Q: The target is the ribonuclease P protein component from an unclassified member of candidate division Zixibacteria.

Target sequence: MKDESLPKLLILKSKKEFEEVFEKGSRKSSGNLTIYCYTSNQPGIKFGFLADKRIKKSVSRNKLKRWLREIVRKNKEKFSSGQKTIFFAKKEALDKTYWDLYADFEKLFE

Starting minibinder: QLSVEISRESENRYTFVVNEDGNEERGSANAASSDEALNVVNGFLFKRLFEEGEGLPIDSEEMQERLLRVFDALDAVEEQLEELEQ

In silico complex, binder last:
Amino acid sequence: MKDESLPKLLILKSKKEFEEVFEKGSRKSSGNLTIYCYTSNQPGIKFGFLADKRIKKSVSRNKLKRWLREIVRKNKEKFSSGQKTIFFAKKEALDKTYWDLYADFEKLFE
Amino acid sequence: QLSVEISRESENRYTFVVNEDGNEERGSANAASSDEALNVVNGFLFKRLFEEGEGLPIDSEEMQERLLRVFDALDAVEEQLEELEQ
């Protein structure tokens, strides 16, 4: 078994869950990363990952999503029950490093 | 193309105009700060997007393109709000 990814039950799956977070959540943005966070009454923590479609190569978009998943996996303690968070890698992230995204993550969760 | 122009009408009130492909829609926000105004515009745009995109899967090409238009419009609103505070 691979142990480098978030458990699948922690991943946002339904369109309704995405709608809820986008419509009702708080938007925060820094350099290369935008997040939407919504706290519901339901227990559990859920995550969604998106990358800007203007990044033409799917390999590049998938790399950014993978980096964000790893950052979240290493920082699960920063999230509380009920939180649903969507991470969006902006087009500016294309030429950045994992540590640039990590810095943006830390700034947004201060 | 989706664009939003926002202006401060009074100390605690903003108005904004959403224009998409020549169709105009006006909204307002009772907000004491730029962050609050941005949240109102955010809710307005996403509610509109999901109502118009009913039936589209979240990971479809069309939905992803619509999400980008909203993201870009919100970035522009954020820039406008920063300018209004100067």

A: All the complexes are modelled, so structures and binding outcomes alike are predictions, not measurements.

Q: The first trial puts histidine in place of the binder's Asn42, which hydrogen-bonds from helix 1 to target Tyr36 and the backbone of target Phe22. What is expected relative to the template, meaning the best design so far?

A: Binding is likely much impaired, and the start remains the template. No reliable pose emerges; perhaps the ring cannot reproduce asparagine's hydrogen-bond geometry.

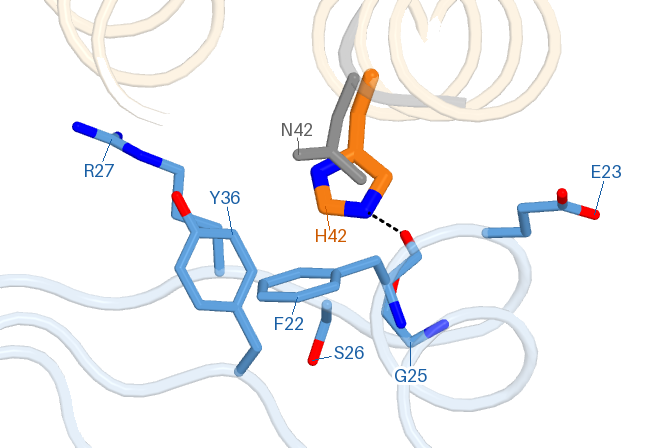
Histidine in place of Asn42 near target Phe22 and Tyr36, with the old side chain gray, the new orange and the target blue. Here and below, any dashes link polar atoms that lie close in one sampled model; the discussion ignores those that don't recur across predictions.

Q: Next is tryptophan in place of Gly53 in helix 1, whose backbone hydrogen-bonds to target Lys15. Might it bind more poorly?

A: No, binding should be similar, so the template stands. The backbone bond survives, and the ring apparently points away from the target.

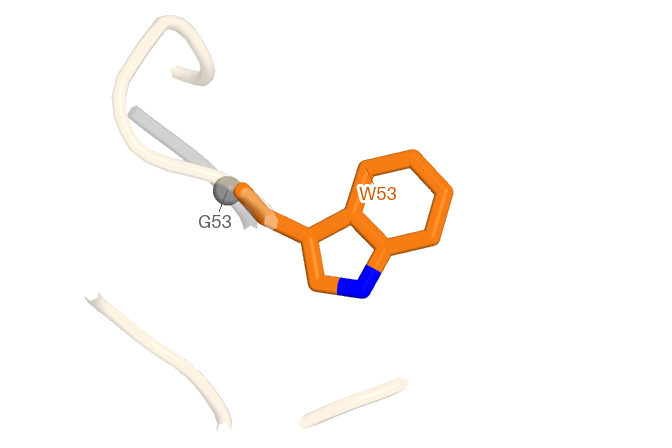
Tryptophan in place of Gly53, with no target residue close enough to draw.

Q: Does lysine in place of Glu78, helix 2's salt-bridge partner for target Arg27, enhance binding?

A: Yes, it is predicted to, and this becomes the template. Lys78 makes no lasting target contact, and binder Asp72 also loses its salt bridge to target Arg54. The contacts don't explain the gain.

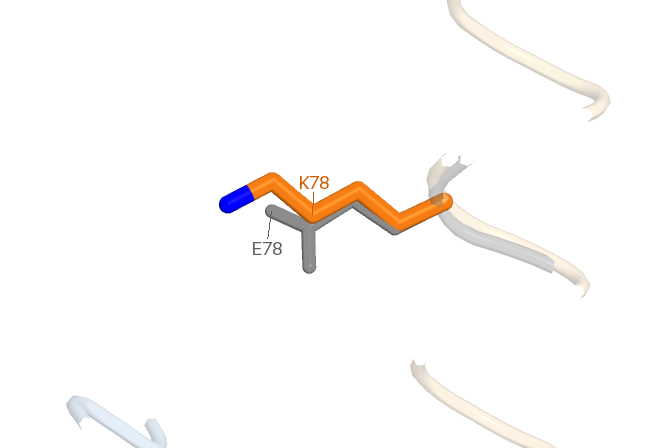
Lysine in place of Glu78, with the old binder overlaid on the new pose and no target residue close enough to draw.

Q: The binder's loop residue Ser60 grazes target Lys53. True or false: with threonine in its place, binding weakens.

A: True, the prediction is weaker binding, so serine stays. Threonine holds no contact, and its extra methyl may disturb the loop.

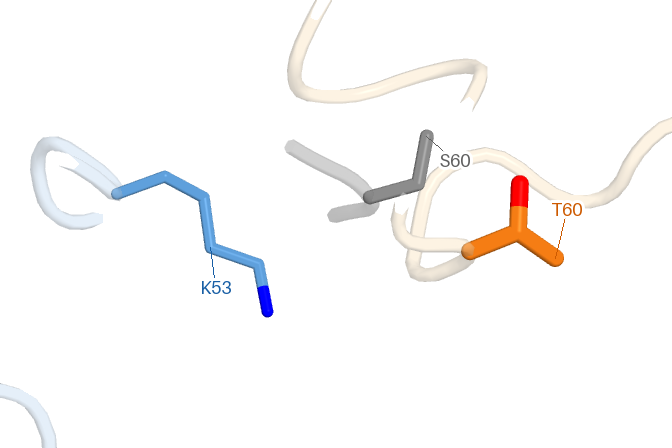
Threonine in place of Ser60, beside target Lys53.

Q: What's the verdict on isoleucine in place of that same Ser60?

A: Unfavourable, with weaker binding expected; it is dropped. Isoleucine reaches target Phe18, Phe22 and Leu50, and new contacts form with target Lys65 and Asp52, but binder Ile58 loses target Phe18. Both replacements branch close to the backbone, which this loop may tolerate poorly.

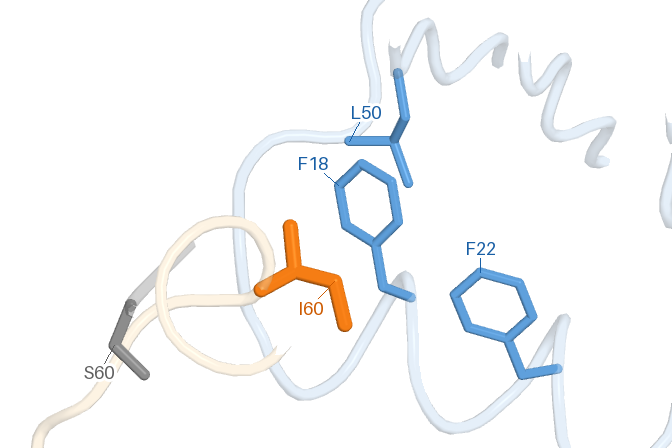
Isoleucine in place of Ser60 near target Phe18, Phe22 and Leu50, with the old binder overlaid on the new pose.

Q: Gln64 in helix 2 rests against target Lys53 and hydrogen-bonds to its backbone. With tryptophan in its place, would the binder lose grip?

A: Yes, its modelled grip loosens greatly, so glutamine stays. Tryptophan touches target Ala51, Lys53 and Phe88 without the hydrogen bond, while binder Lys47 and Ile58 gain contacts. The ring is probably too bulky here.

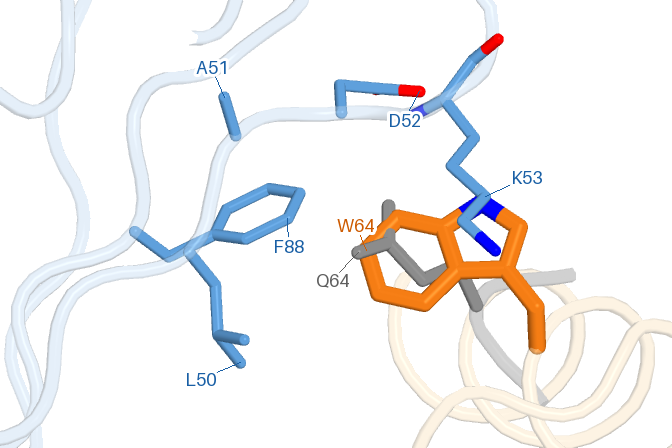
Tryptophan in place of Gln64, among target Ala51, Lys53 and Phe88.

Q: Phe46 in helix 1 lies against target Phe22, Glu23 and Tyr36. What is expected with methionine in its place?

A: Binding likely improves, and the mutation joins Lys78 in the template. Methionine keeps all three partners, and binder Lys47 now meets target Glu23. A flexible hydrophobic chain may fit this surface better than a rigid ring.

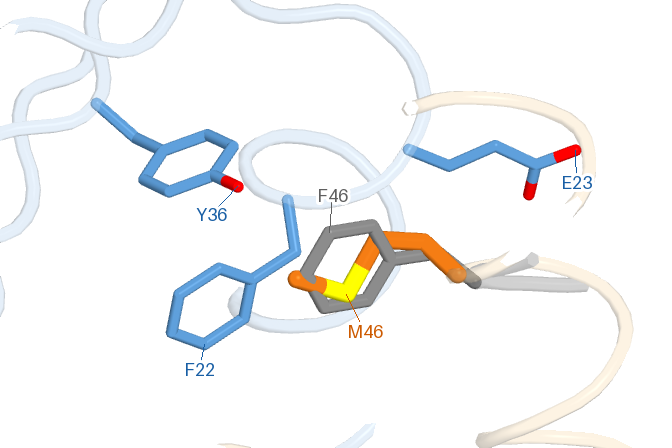
Methionine in place of Phe46, with target Phe22, Glu23 and Tyr36.

Q: Might phenylalanine in place of Ile58, a loop residue touching target Phe18, bind more poorly?

A: No, it should bind similarly, and isoleucine is kept. The ring adds target Lys15, Phe22 and Leu50, and binder Asp72 regains its salt bridge. There seems to be room, but no reward for filling it.

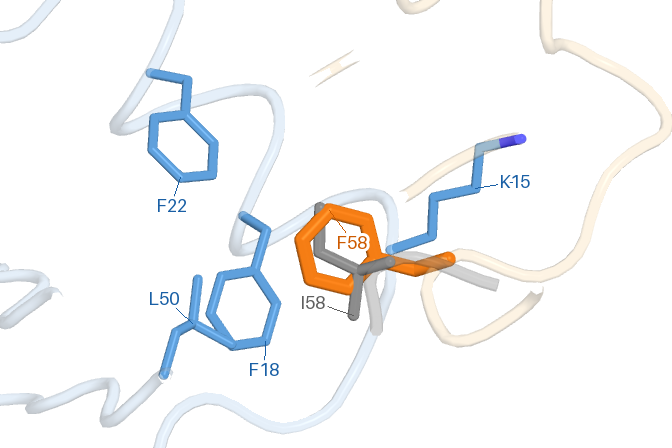
Phenylalanine in place of Ile58, with target Lys15, Phe18, Phe22 and Leu50.

Q: Phe71 in helix 2 nestles among target Phe22, Arg27, Tyr36 and Phe88. Does valine in its place enhance binding?

A: No, predicted binding falls sharply, and the template stands. Valine loses Phe22 and only brushes the others. Although binder Asp72's salt bridge returns, binder Asn42 loses target Tyr36 and binder Leu68 loses target Phe88. The large ring probably supports this whole cluster.

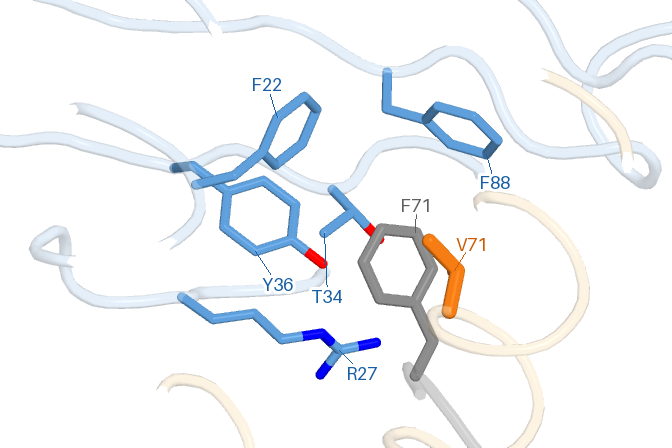
Valine in place of Phe71, with target Phe22, Arg27, Tyr36 and Phe88.

Q: Lys47 in helix 1 leans on target Glu23. True or false: with arginine in its place, binding weakens.

A: False; it should bind about as well, and lysine stays. Arginine adds a salt bridge to Glu23, which may be worth little if water competes for both charges.

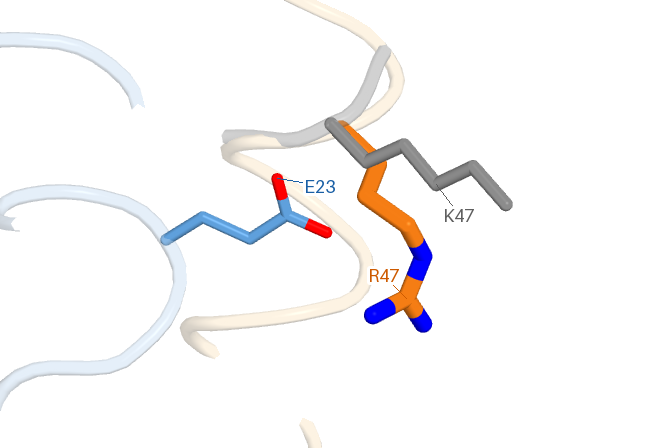
Arginine in place of Lys47, beside target Glu23.

Q: What's the verdict on tyrosine in place of Phe50, which sits in helix 1 against target Lys15, Glu19 and Phe22?

A: Very unfavourable in the prediction, so it is discarded. Tyrosine keeps those partners, while binder Ile58 gains target Phe22 and binder Lys47 loses target Glu23. These shifts hardly explain so large a drop; burying the hydroxyl may be costly.

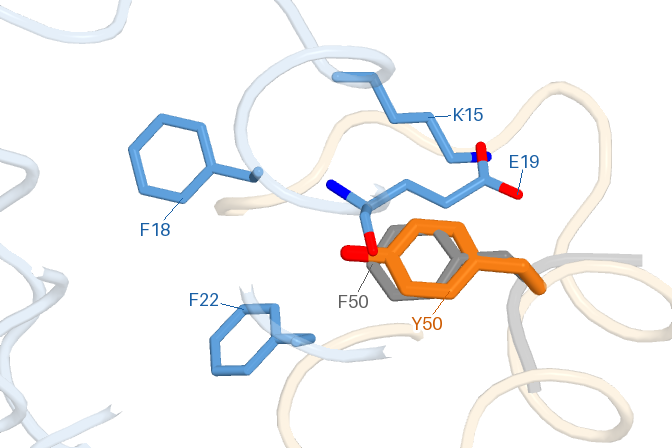
Tyrosine in place of Phe50, with target Lys15, Glu19 and Phe22.

Q: With methionine in place of Asn42, which hydrogen-bonds to target Phe22 and Tyr36, would the binder lose grip?

A: Yes, its expected grip loosens, and asparagine stays. Methionine lies along target Gly25, Ser26, Arg27 and Tyr36 but makes neither bond. Contacts appear elsewhere, though binder Met46 loses target Tyr36. Together with histidine, this suggests the site needs the small amide.

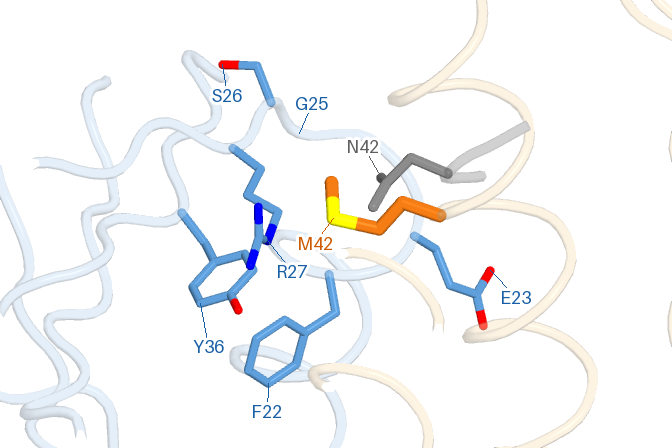
Methionine in place of Asn42, with target Gly25, Ser26, Arg27 and Tyr36.

Q: Leu67 in helix 2 touches target Phe22. What is expected with lysine in its place?

A: Binding is likely much impaired, so leucine remains. Lysine still reaches Phe22, but binder Phe50 and Gly53 both lose target Lys15. A charge in this hydrophobic patch probably unsettles the packing.

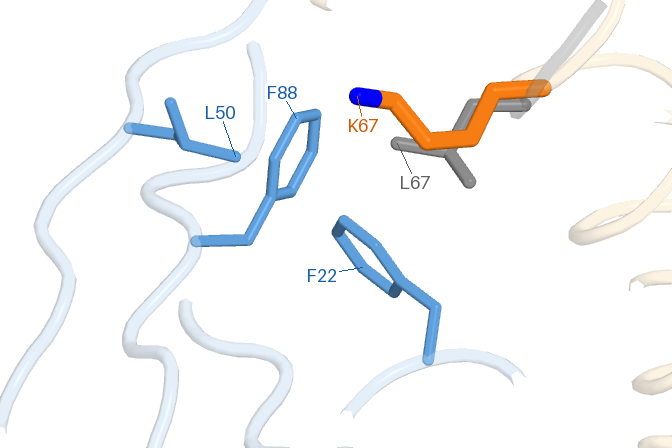
Lysine in place of Leu67, near target Phe22, Leu50 and Phe88.

Q: The backbone of loop residue Asp59 hydrogen-bonds to target Lys53. Might glutamine in its place bind more poorly?

A: Yes, poorer binding is expected, and the template is unchanged. The bond disappears, and glutamine only skims target Phe49 and Leu50. Aspartate may shape the loop or attract the nearby lysine.

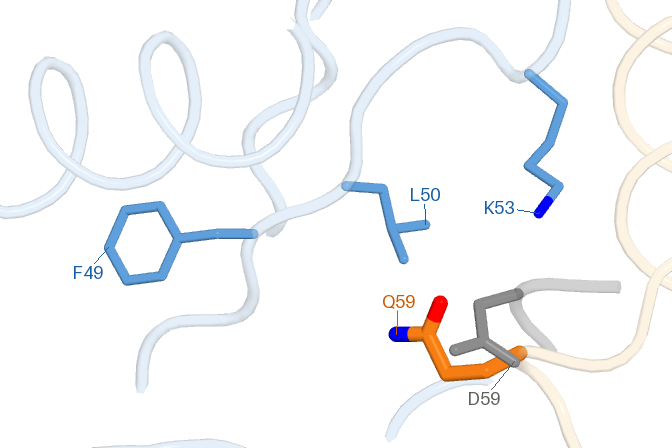
Glutamine in place of Asp59, near target Phe49, Leu50 and Lys53.

Q: Gln64 now hydrogen-bonds to the backbones of target Ala51 and Lys53. Does leucine in its place enhance binding?

A: No, predicted binding is essentially unaltered, so glutamine is retained. Leucine rests on target Leu50 and Lys53, perhaps making up for the lost bonds. Beside the tryptophan trial, this suggests size matters more than polarity here.

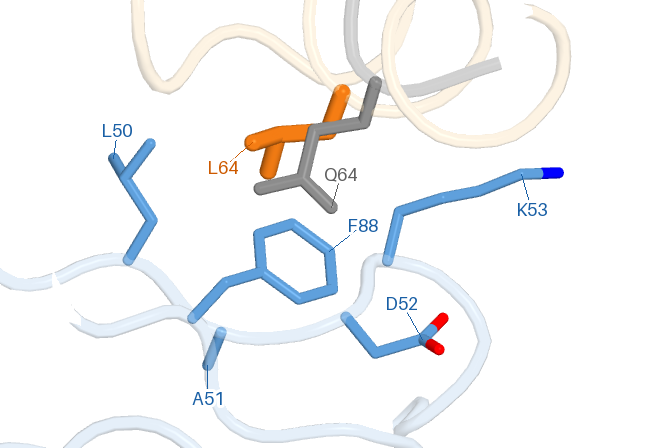
Leucine in place of Gln64, with target Leu50, Ala51 and Lys53.

Q: Asn39 in helix 1 just brushes target Ser26. True or false: with threonine in its place, binding weakens.

A: False; it should bind about as well, and the template stands. Threonine keeps no target contact, so this edge position probably contributes little.

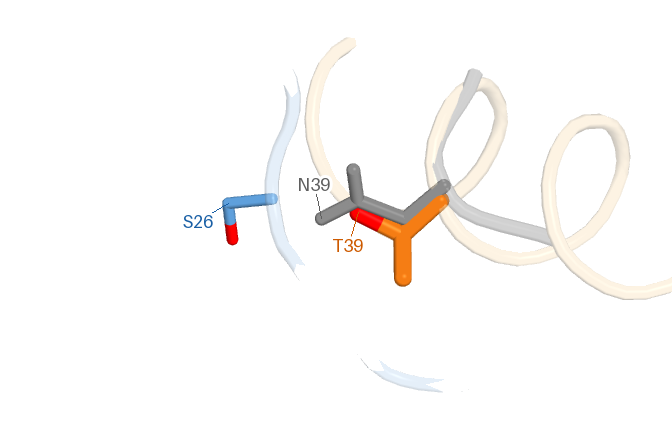
Threonine in place of Asn39, near target Ser26.

Q: Which design is best overall?

A: The one with lysine in place of Glu78 and methionine in place of Phe46. It has a confidently modelled interface and is predicted to bind far better than the start.

Final sequence: QLSVEISRESENRYTFVVNEDGNEERGSANAASSDEALNVVNGFLMKRLFEEGEGLPIDSEEMQERLLRVFDALDAVKEQLEELEQ

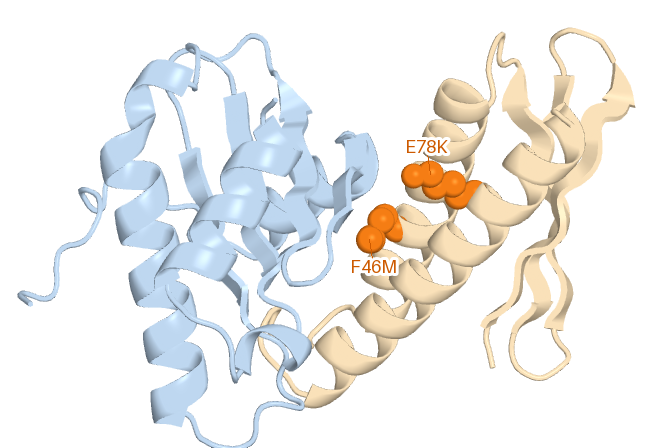
The final complex, with the target pale blue, the binder pale orange and the mutated side chains as orange spheres.

Q: What does this target want from a binder?

A: The predictions favour hydrophobic packing around target Phe22, Tyr36 and Phe88. On the binder, that means a large ring at 71, phenylalanine without a hydroxyl at 50, leucine at 67 and flexible methionine at 46. They also favour Asn42 for its paired hydrogen bonds, Asp59 and Ser60 in the loop, and a medium-sized side chain at 64. Binder Leu68 and the salt bridge from binder Asp75 to target Arg27 persist in the final design but are untested. Lysine is preferred to glutamate at 78, for unclear reasons, while 39, 47, 53 and 58 tolerate the mutations tried.

The predictions argue against charge at 67, shrinking 71, bulk at 64 and branching at 60. Extra contacts alone are no guide to better predicted binding.